# Tuning a minibinder against QueH

The target is the epoxyqueuosine reductase QueH from Atribacterota, or possibly one domain of it. Its binding site is mostly helical and rich in aromatic and aliphatic side chains.

Target sequence: MSKPQLLLHACCGPCAAGVYEELEKEGWEVTFLFYNPNIHPYDEYCRREENFYRYIETTGQRGITPFPYQPMDYFQSISSEINRCNGCYRLRLKKVAEWGKKNSFQYFSTTLTISPYQNQKNIFLVGEQIANNVDMIFLKKNFQPLYRNSRDRSIELNLYRQKYCGCLFSLWEGDKKRIWKFLFGQKPS

Starting minibinder, 67 residues: QTRAEQEKELLEMALNIFLKSLGIDPSVKASIVYDEDDDDYYVEYSGDDLTEEEIKEKLKEKYDKYL

Modelled complex:
Amino acid sequence: MSKPQLLLHACCGPCAAGVYEELEKEGWEVTFLFYNPNIHPYDEYCRREENFYRYIETTGQRGITPFPYQPMDYFQSISSEINRCNGCYRLRLKKVAEWGKKNSFQYFSTTLTISPYQNQKNIFLVGEQIANNVDMIFLKKNFQPLYRNSRDRSIELNLYRQKYCGCLFSLWEGDKKRIWKFLFGQKPS
Amino acid sequence: QTRAEQEKELLEMALNIFLKSLGIDPSVKASIVYDEDDDDYYVEYSGDDLTEEEIKEKLKEKYDKYL
């Protein structure tokens, strides 16, 4: 019997590198899908997209970027949410699932759950809701135990290791001195 | 629309969402302005019946709460 196919949202190259071996060992044929309209500024997006392709080319894994960079979709998705990250999860996972359904995938998941800083419970809830809506199966995987492997594989493969989740809000929340300078460090009067 | 104009719009949108999340007066708007003399960008604030200095003082108050 052929291996079951898994469409896996890749939030970054290091995350993909960190989870692949465990999923292969479990018998999955993995296709990575990079879709991250949350990443700002554009130069950071380009760096992460290039790094995803570096991982794919170096390892020979299957990886795709089927959607153009459209960051306005991100701002629209978070504008109606009390918790912006839930809107971000919903946007990305919905696009992955819809593409997967159209392209004959039955299973989808996300590398987002590798991070101890993400809300895994909400990711699972959002993923299951989307799966029911599009008639797919969301594979609930706790990838947190592979967080260190992500780092180790990234060093081995010389991959870019990001310093914030990807959105400007996460950058600003994580580096208060940087945002202070931007907000208040204006031209001397 | 150029790339620089698109990035400026996105940064302004993010900034104004951030101000709302801190509870800043809803009439307040932040704009990013290029200064030809310094060849650099800065943030301008405007709001209903508020001076820019009043807006910055309130923003510093709200922001310092998270330091």
């Amino acid at each position: 019997m052929s291996k079951p196919q898994l469409l896996l949202h890749a939030c970054c190259g290091p995350c993909a590198a960190g989870v692949y071996e465990e999923l292969e060992k479990e018998g999955w044929e993995v296709t990575f899908l990079f879709y991250n309209p949350n990443i700002h500024p554009y130069d950071e997006y380009c760096r992460r997209e290039e790094n995803f392709y570096r991982y794919i080319e170096t390892t020979g894994q299957r990886g795709i970027t089927p959607f153009p960079y459209q960051p306005m979709d991100y701002f629209q998705s978070i504008s109606s949410e009390i918790n912006r990250c839930n809107g971000c999860y919903r946007l990305r996972l919905k696009k992955v699932a819809e593409w997967g359904k159209k392209n004959s995938f039955q299973y989808f998941s996300t590398t987002l759950t590798i991070s101890p800083y993400q809300n895994q419970k909400n990711i699972f809830l959002v993923g299951e809701q989307i799966a029911n809506n599009v008639d797919m199966i969301f594979l609930k995987k706790n990838f947190q135990p592979l967080y260190r492997n992500s780092r180790d594989r990234s060093i081995e493969l010389n991959l870019y290791r990001q310093k914030y989740c990807g959105c400007l809000f996460s950058l600003w929340e994580g580096d208060k001195k940087r945002i202070w300078k931007f907000l208040f460090g204006q031209k001397p009067s | 629309q150029t790339r620089a104009e698109q990035e400026k719009e996105l940064l302004e949108m993010a900034l104004n969402i951030f101000l709302k999340s801190l509870g800043i007066d809803p009439s307040v708007k932040a704009s990013i302005v290029y200064d030809e003399d310094d060849d650099d960008y800065y943030v301008e604030y405007s709001g209903d019946d508020l001076t820019e200095e009043e807006i910055k003082e309130k923003l510093k108050e709200k922001y310092d709460k998270y330091l």

The binder's first helix lies along target Y42, P71, M72, F75, F169 and W172. Its two strands, second helix and tail meet the target's C-terminal stretch, from K176 onward.

Each step makes several swaps in the binder and is compared with the current lead, initially the starting design. All structures and outcomes here are computed, and none has been confirmed by experiment.

Step 1. True or false: K56R with L67I changes predicted binding very little? Prediction: True. In the second helix, K56 only grazes target F184, while arginine rests against target Q186. At the tail, isoleucine keeps leucine's contact with target K176. Both swaps preserve side-chain character, which may explain the tie. The starting design remains the lead.

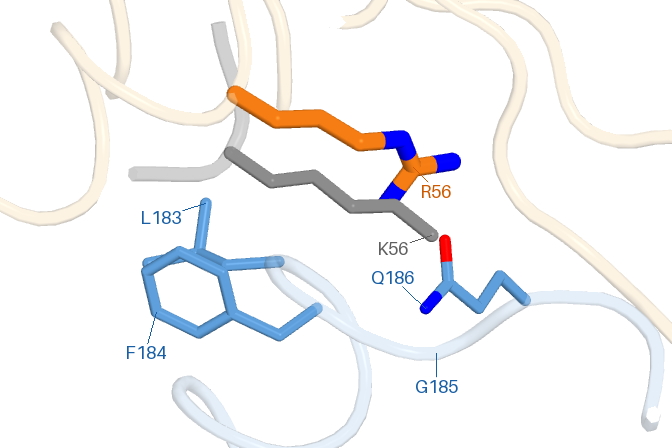
K56R near target F184 and Q186, with the old side chain gray, the new one orange and target residues blue. Only one of the repeated predictions is pictured each time, with dashes for its possible hydrogen bonds; a bond that most other predictions lack is treated as absent in the text.

Step 2. Following L15E and Y63R, how is the binder expected to compare with the current lead? Prediction: It binds far worse. In the lead, Y63 lies against target K176, I179 and W180, and L15 skims target W172, F182 and L183. The variant cannot be placed reliably, perhaps because both swaps bring charge to a largely oily surface. Neither is kept.

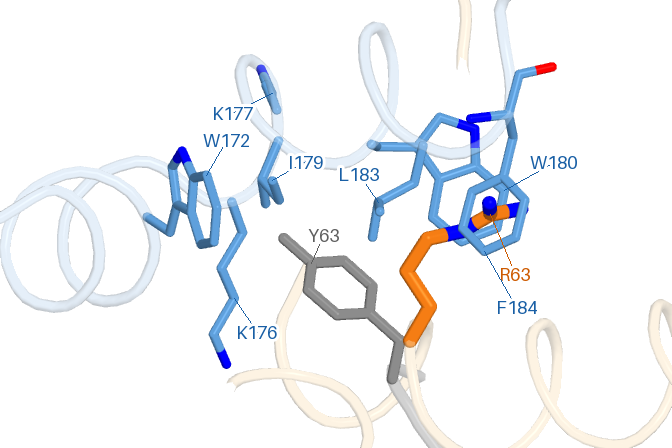
Y63R, overlaid on the earlier design's pose, near target K176, I179 and W180.

Step 3. Does the L11M, A14L variant lose predicted affinity? Prediction: Yes, affinity is lost. In the first helix, L11 touches target W172 and F182, while A14 faces target F75, F169 and W172. Leucine may be too large for the space among those rings, but the variant has no dependable pose to check. The lead stands.

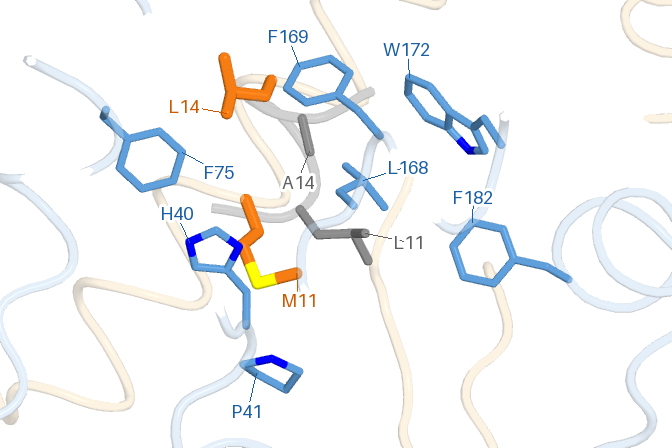
L11M and A14L among target F75, F169, W172 and F182.

Step 4. Would L10V with M13A make any difference to modelled binding? Prediction: Yes, it becomes much stronger. Valine keeps leucine's contacts with target P71 and F75 and adds H40. Alanine stays on target F75 but gives up M72. Nearby, binder Q6 and E9 now reach target P71 and M72 respectively, suggesting that smaller side chains let the first helix settle closer. Both swaps carry forward.

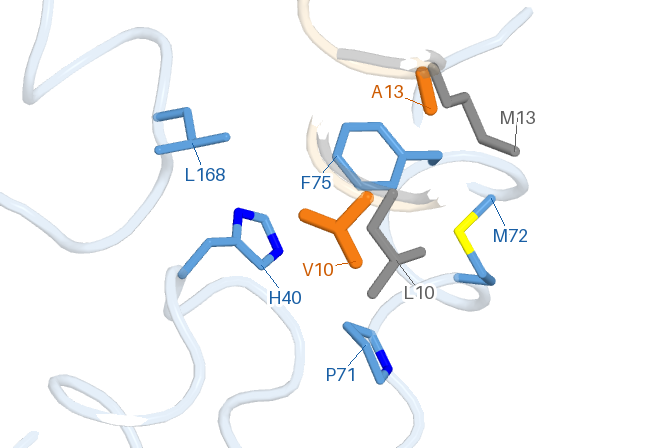
L10V and M13A beside target H40, P71, M72 and F75.

Step 5. True or false: A14R with L15F strengthens predicted binding? Prediction: False; it gets much weaker. The lead's A14 is surrounded by target F75, L168, F169 and W172, and L15 also touches that tryptophan. No trustworthy pose emerges for the variant. A long, charged arginine plausibly fits poorly here, though phenylalanine may add to the crowding. Both are dropped.

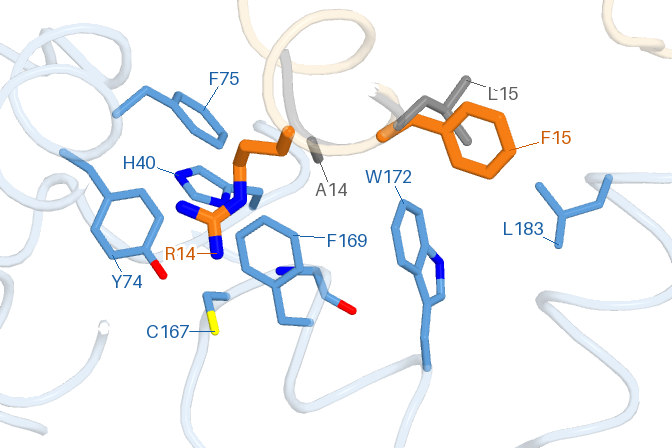
A14R and L15F, overlaid on the earlier design's pose, near target F75, L168, F169 and W172.

Step 6. What is the computed outcome of V43I, Y63F and L67F? Prediction: Improved binding. On the second strand, isoleucine keeps target F182 and extends to L183. F63 gives up tyrosine's hydrogen bond to the target K176 backbone but stays against I179, W180 and L183. F67, like leucine, leans on target K176. Fuller nonpolar packing may explain the gain, and all three join the lead.

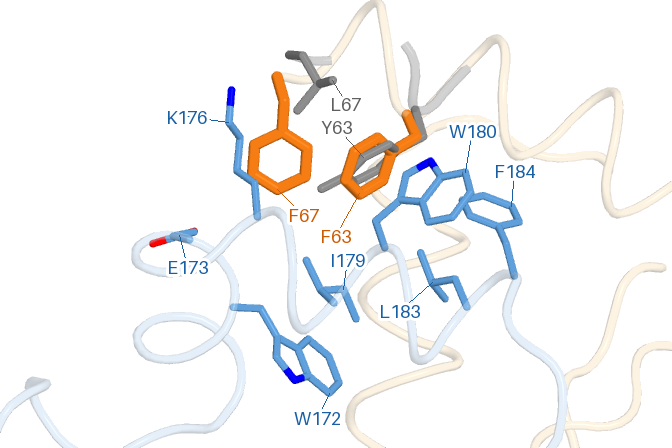
Y63F and L67F beside target K176, I179, W180 and L183.

Step 7. True or false: Q6E with Y45L has little effect on predicted binding? Prediction: False; binding deteriorates. Q6 touches target Y69 and P71, whereas glutamate keeps only P71. On the second strand, leucine cannot make tyrosine's hydrogen bond to the target L183 backbone and hardly reaches that residue. Either loss could matter, and the lead is unchanged.

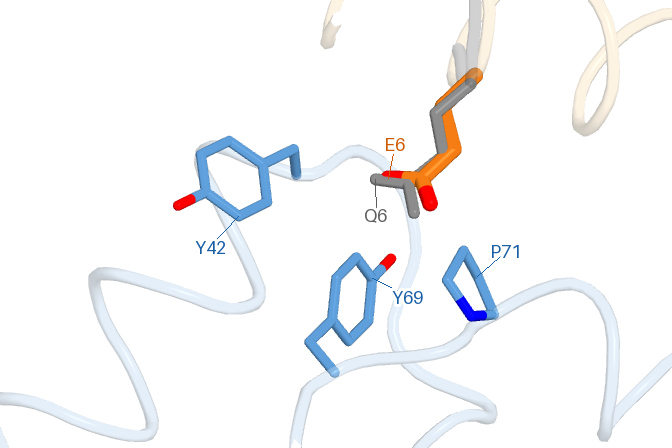
Q6E near target Y42, Y69 and P71.

Step 8. With Q6W and L59W, how is the binder expected to compare with the current lead? Prediction: It binds far worse. W6 still meets target Y69 and P71, and W59, in the second helix, still meets target F184. The tryptophans may be too bulky, but the contacts do not explain the drop. Neither is kept.

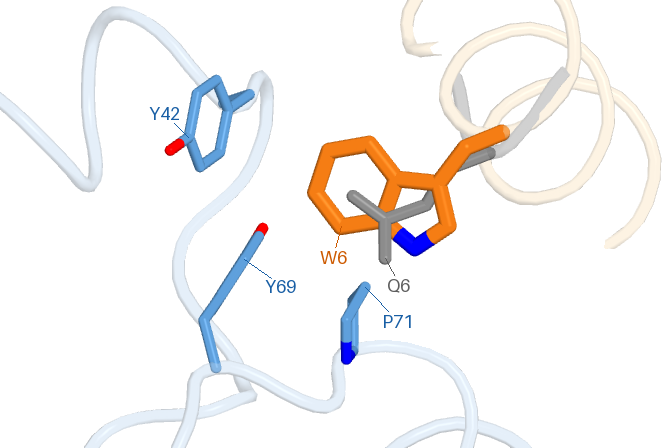
Q6W beside target Y42, Y69 and P71.

Step 9. Does a binder carrying D35Q and Y42E lose predicted affinity? Prediction: Yes, it does. On the binder's strands, D35 forms a salt bridge with target K187, and binder Y42 rests against the same lysine. Neither replacement holds a steady target contact, so the new glutamate apparently cannot stand in for the lost aspartate. The lead stands.

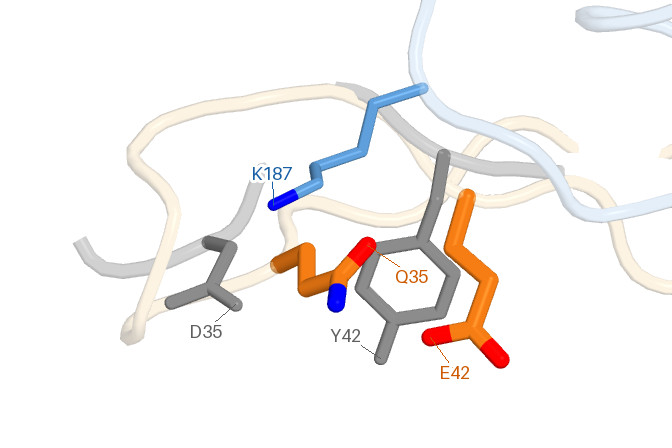
Binder swaps D35Q and Y42E near target K187.

Step 10. Would E9V with F67D alter modelled binding? Prediction: Yes, it becomes much weaker. Valine keeps position 9's contact with target M72. D67 replaces ring packing on target K176 with a salt bridge, while binder Q6 loses target Y69. An exposed charge pair may be poor compensation for the ring, and valine may also destabilise the first helix. Both are dropped.

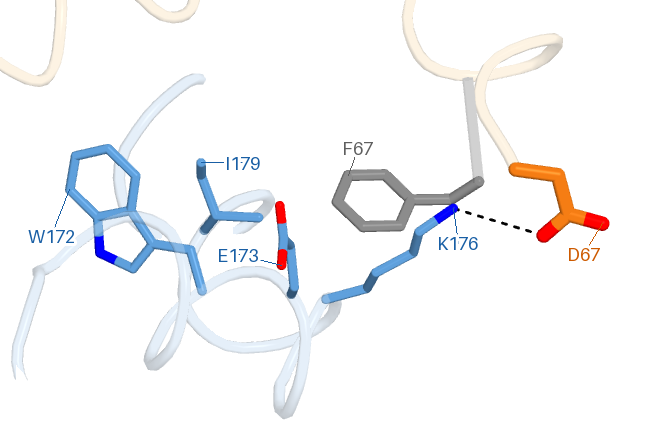
F67D near target E173, K176 and I179.

Step 11. True or false: A13M with K60V strengthens predicted binding? Prediction: False; it is essentially unchanged. Methionine touches target M72 and F75, as alanine does in the current lead. Valine keeps lysine's contact with target F184 and adds W180. Both positions seem tolerant of these swaps, unless their effects cancel. The lead keeps A13 and K60.

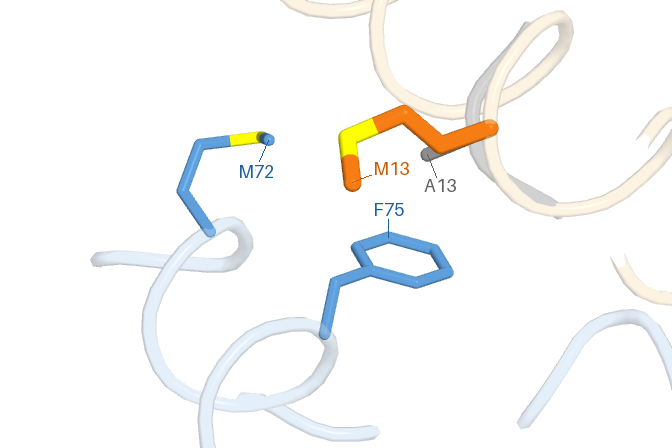
A13M beside target M72 and F75.

Step 12. What is the computed outcome of E12Q with A14G? Prediction: Greatly improved binding. Position 12 has no steady target contact before or after. Glycine only brushes target F75, L168, F169 and W172, where alanine sat snugly. Elsewhere, binder R3 gains a hydrogen bond to target Y42, V10 reaches target L168, and I32 meets target F182. Removing a methyl group may let the helix seat better, although E12Q could contribute. Both carry forward.

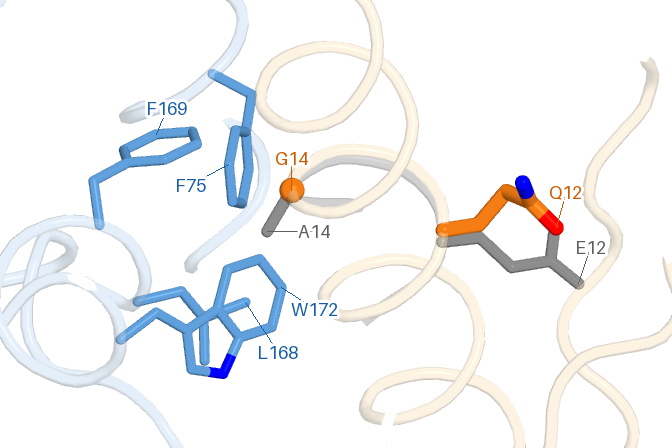
A14G and E12Q with target F75, L168, F169 and W172.

Step 13. True or false: R3M, L11W and Y42S together change predicted binding very little? Prediction: False; binding deteriorates sharply. Tryptophan keeps leucine's contact with target L168 and adds W172 and F182. However, methionine loses the hydrogen bond to target Y42, and serine loses the binder tyrosine's hold on target K187 and P188. Binder E52's salt bridge to that lysine also disappears. These losses may outweigh the added packing, and the lead stands.

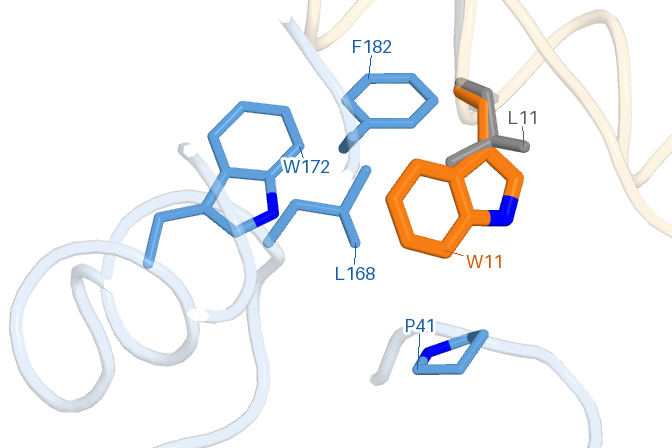
L11W among target L168, W172 and F182.

Step 14. Following V10L, I43V and K56I, how is the binder expected to compare with the current lead? Prediction: It binds worse. L10 trades target L168 for M72, V43 loses target L183, and I56 stays on target F184. Binder Q6 also leaves target Y69 and P71. Two of these swaps undo earlier ones, so the result fits a preference for V10 and I43 without isolating either. None is kept.

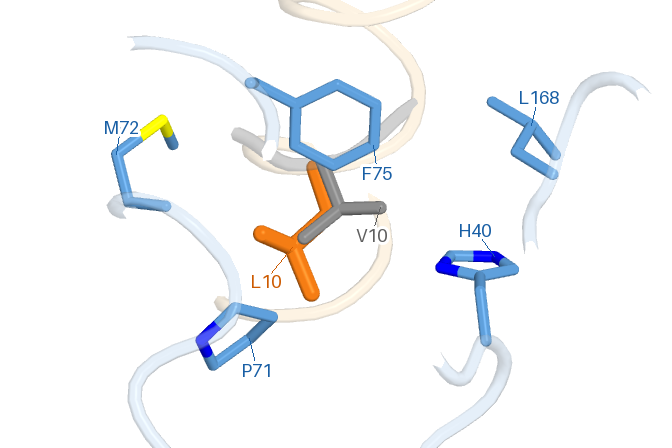
V10L near target H40, P71, M72, F75 and L168.

Step 15. Does the I17W, I43L, L59I variant lose predicted affinity? Prediction: Yes, a great deal. In the first helix, W17 keeps target F169, adds I78 and R84, and hydrogen-bonds to the I78 backbone. L43 still meets target F182 and L183, and I59 still meets target F184. Binder D35 loses target P188, but the contacts offer no clear reason for so large a drop. All three are discarded.

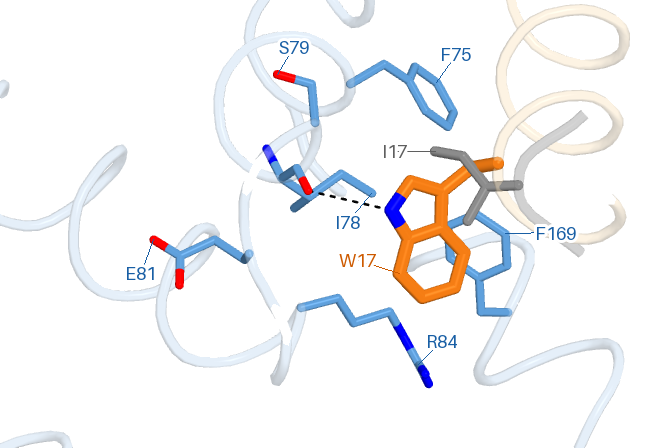
I17W near target I78, R84 and F169.

Step 16. Would E52D with F67L make any difference to modelled binding? Prediction: Yes, it becomes weaker. In the second helix, aspartate still touches target K187 but loses glutamate's salt bridge. Leucine keeps target K176 while giving up E173 and I179, and binder Y66 loses its hydrogen bond to target E173. Both replacements may lack the necessary reach, and neither is kept.

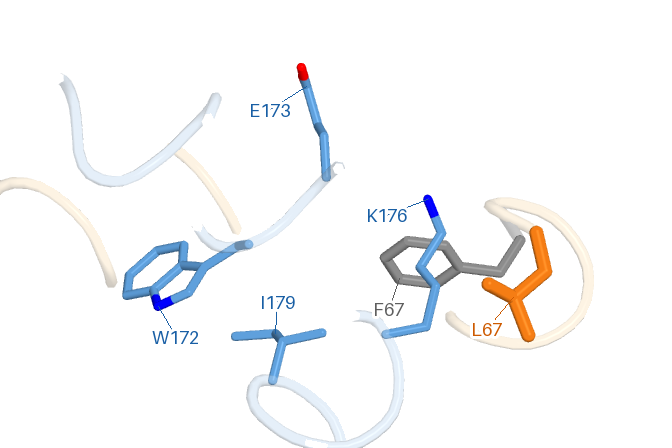
F67L beside target E173, K176 and I179.

The best design overall comes from step 12. It carries L10V, E12Q, M13A, A14G, V43I, Y63F and L67F, has a confidently modelled interface, and is predicted to bind far better than the start.

Final sequence: QTRAEQEKEVLQAGLNIFLKSLGIDPSVKASIVYDEDDDDYYIEYSGDDLTEEEIKEKLKEKFDKYF

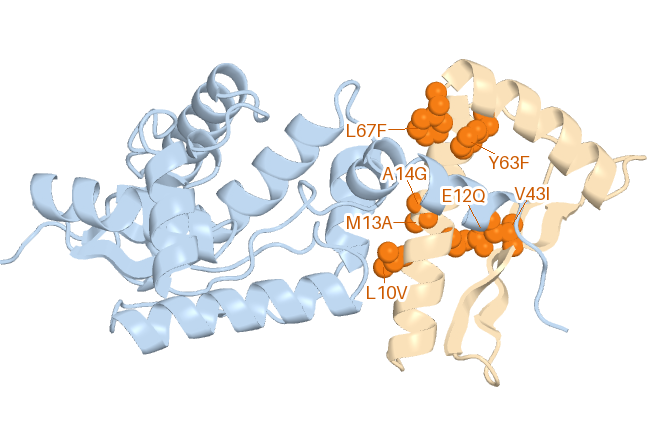
The final complex, with the target pale blue, the binder pale orange and side chains that differ from the start as orange spheres.

What does this target want from a binder? Because the swaps came in groups, each preference is an inference. Along the first helix, the predictions favor compact residues facing target F75, L168, F169 and W172: valine at 10 and glycine at 14. Position 13 appears to accept alanine or methionine.

Against target K176 through F184, they favor well-fitted hydrophobic side chains, namely binder I43, L59, F63 and F67. Around that core, they favor keeping binder R3 hydrogen-bonded to target Y42, Q6 against target Y69 and P71, and Y45 bonded to the target L183 backbone. Binder D35, Y42 and E52 supply acids and a ring beside target K187 and P188.

The predictions argue against bulk at binder position 14, charge at 15, 63 or 67, and shortening side chains that reach a polar partner. Every variant with a new tryptophan is predicted to bind far worse, even when it gains contacts, so fit appears to matter more here than size.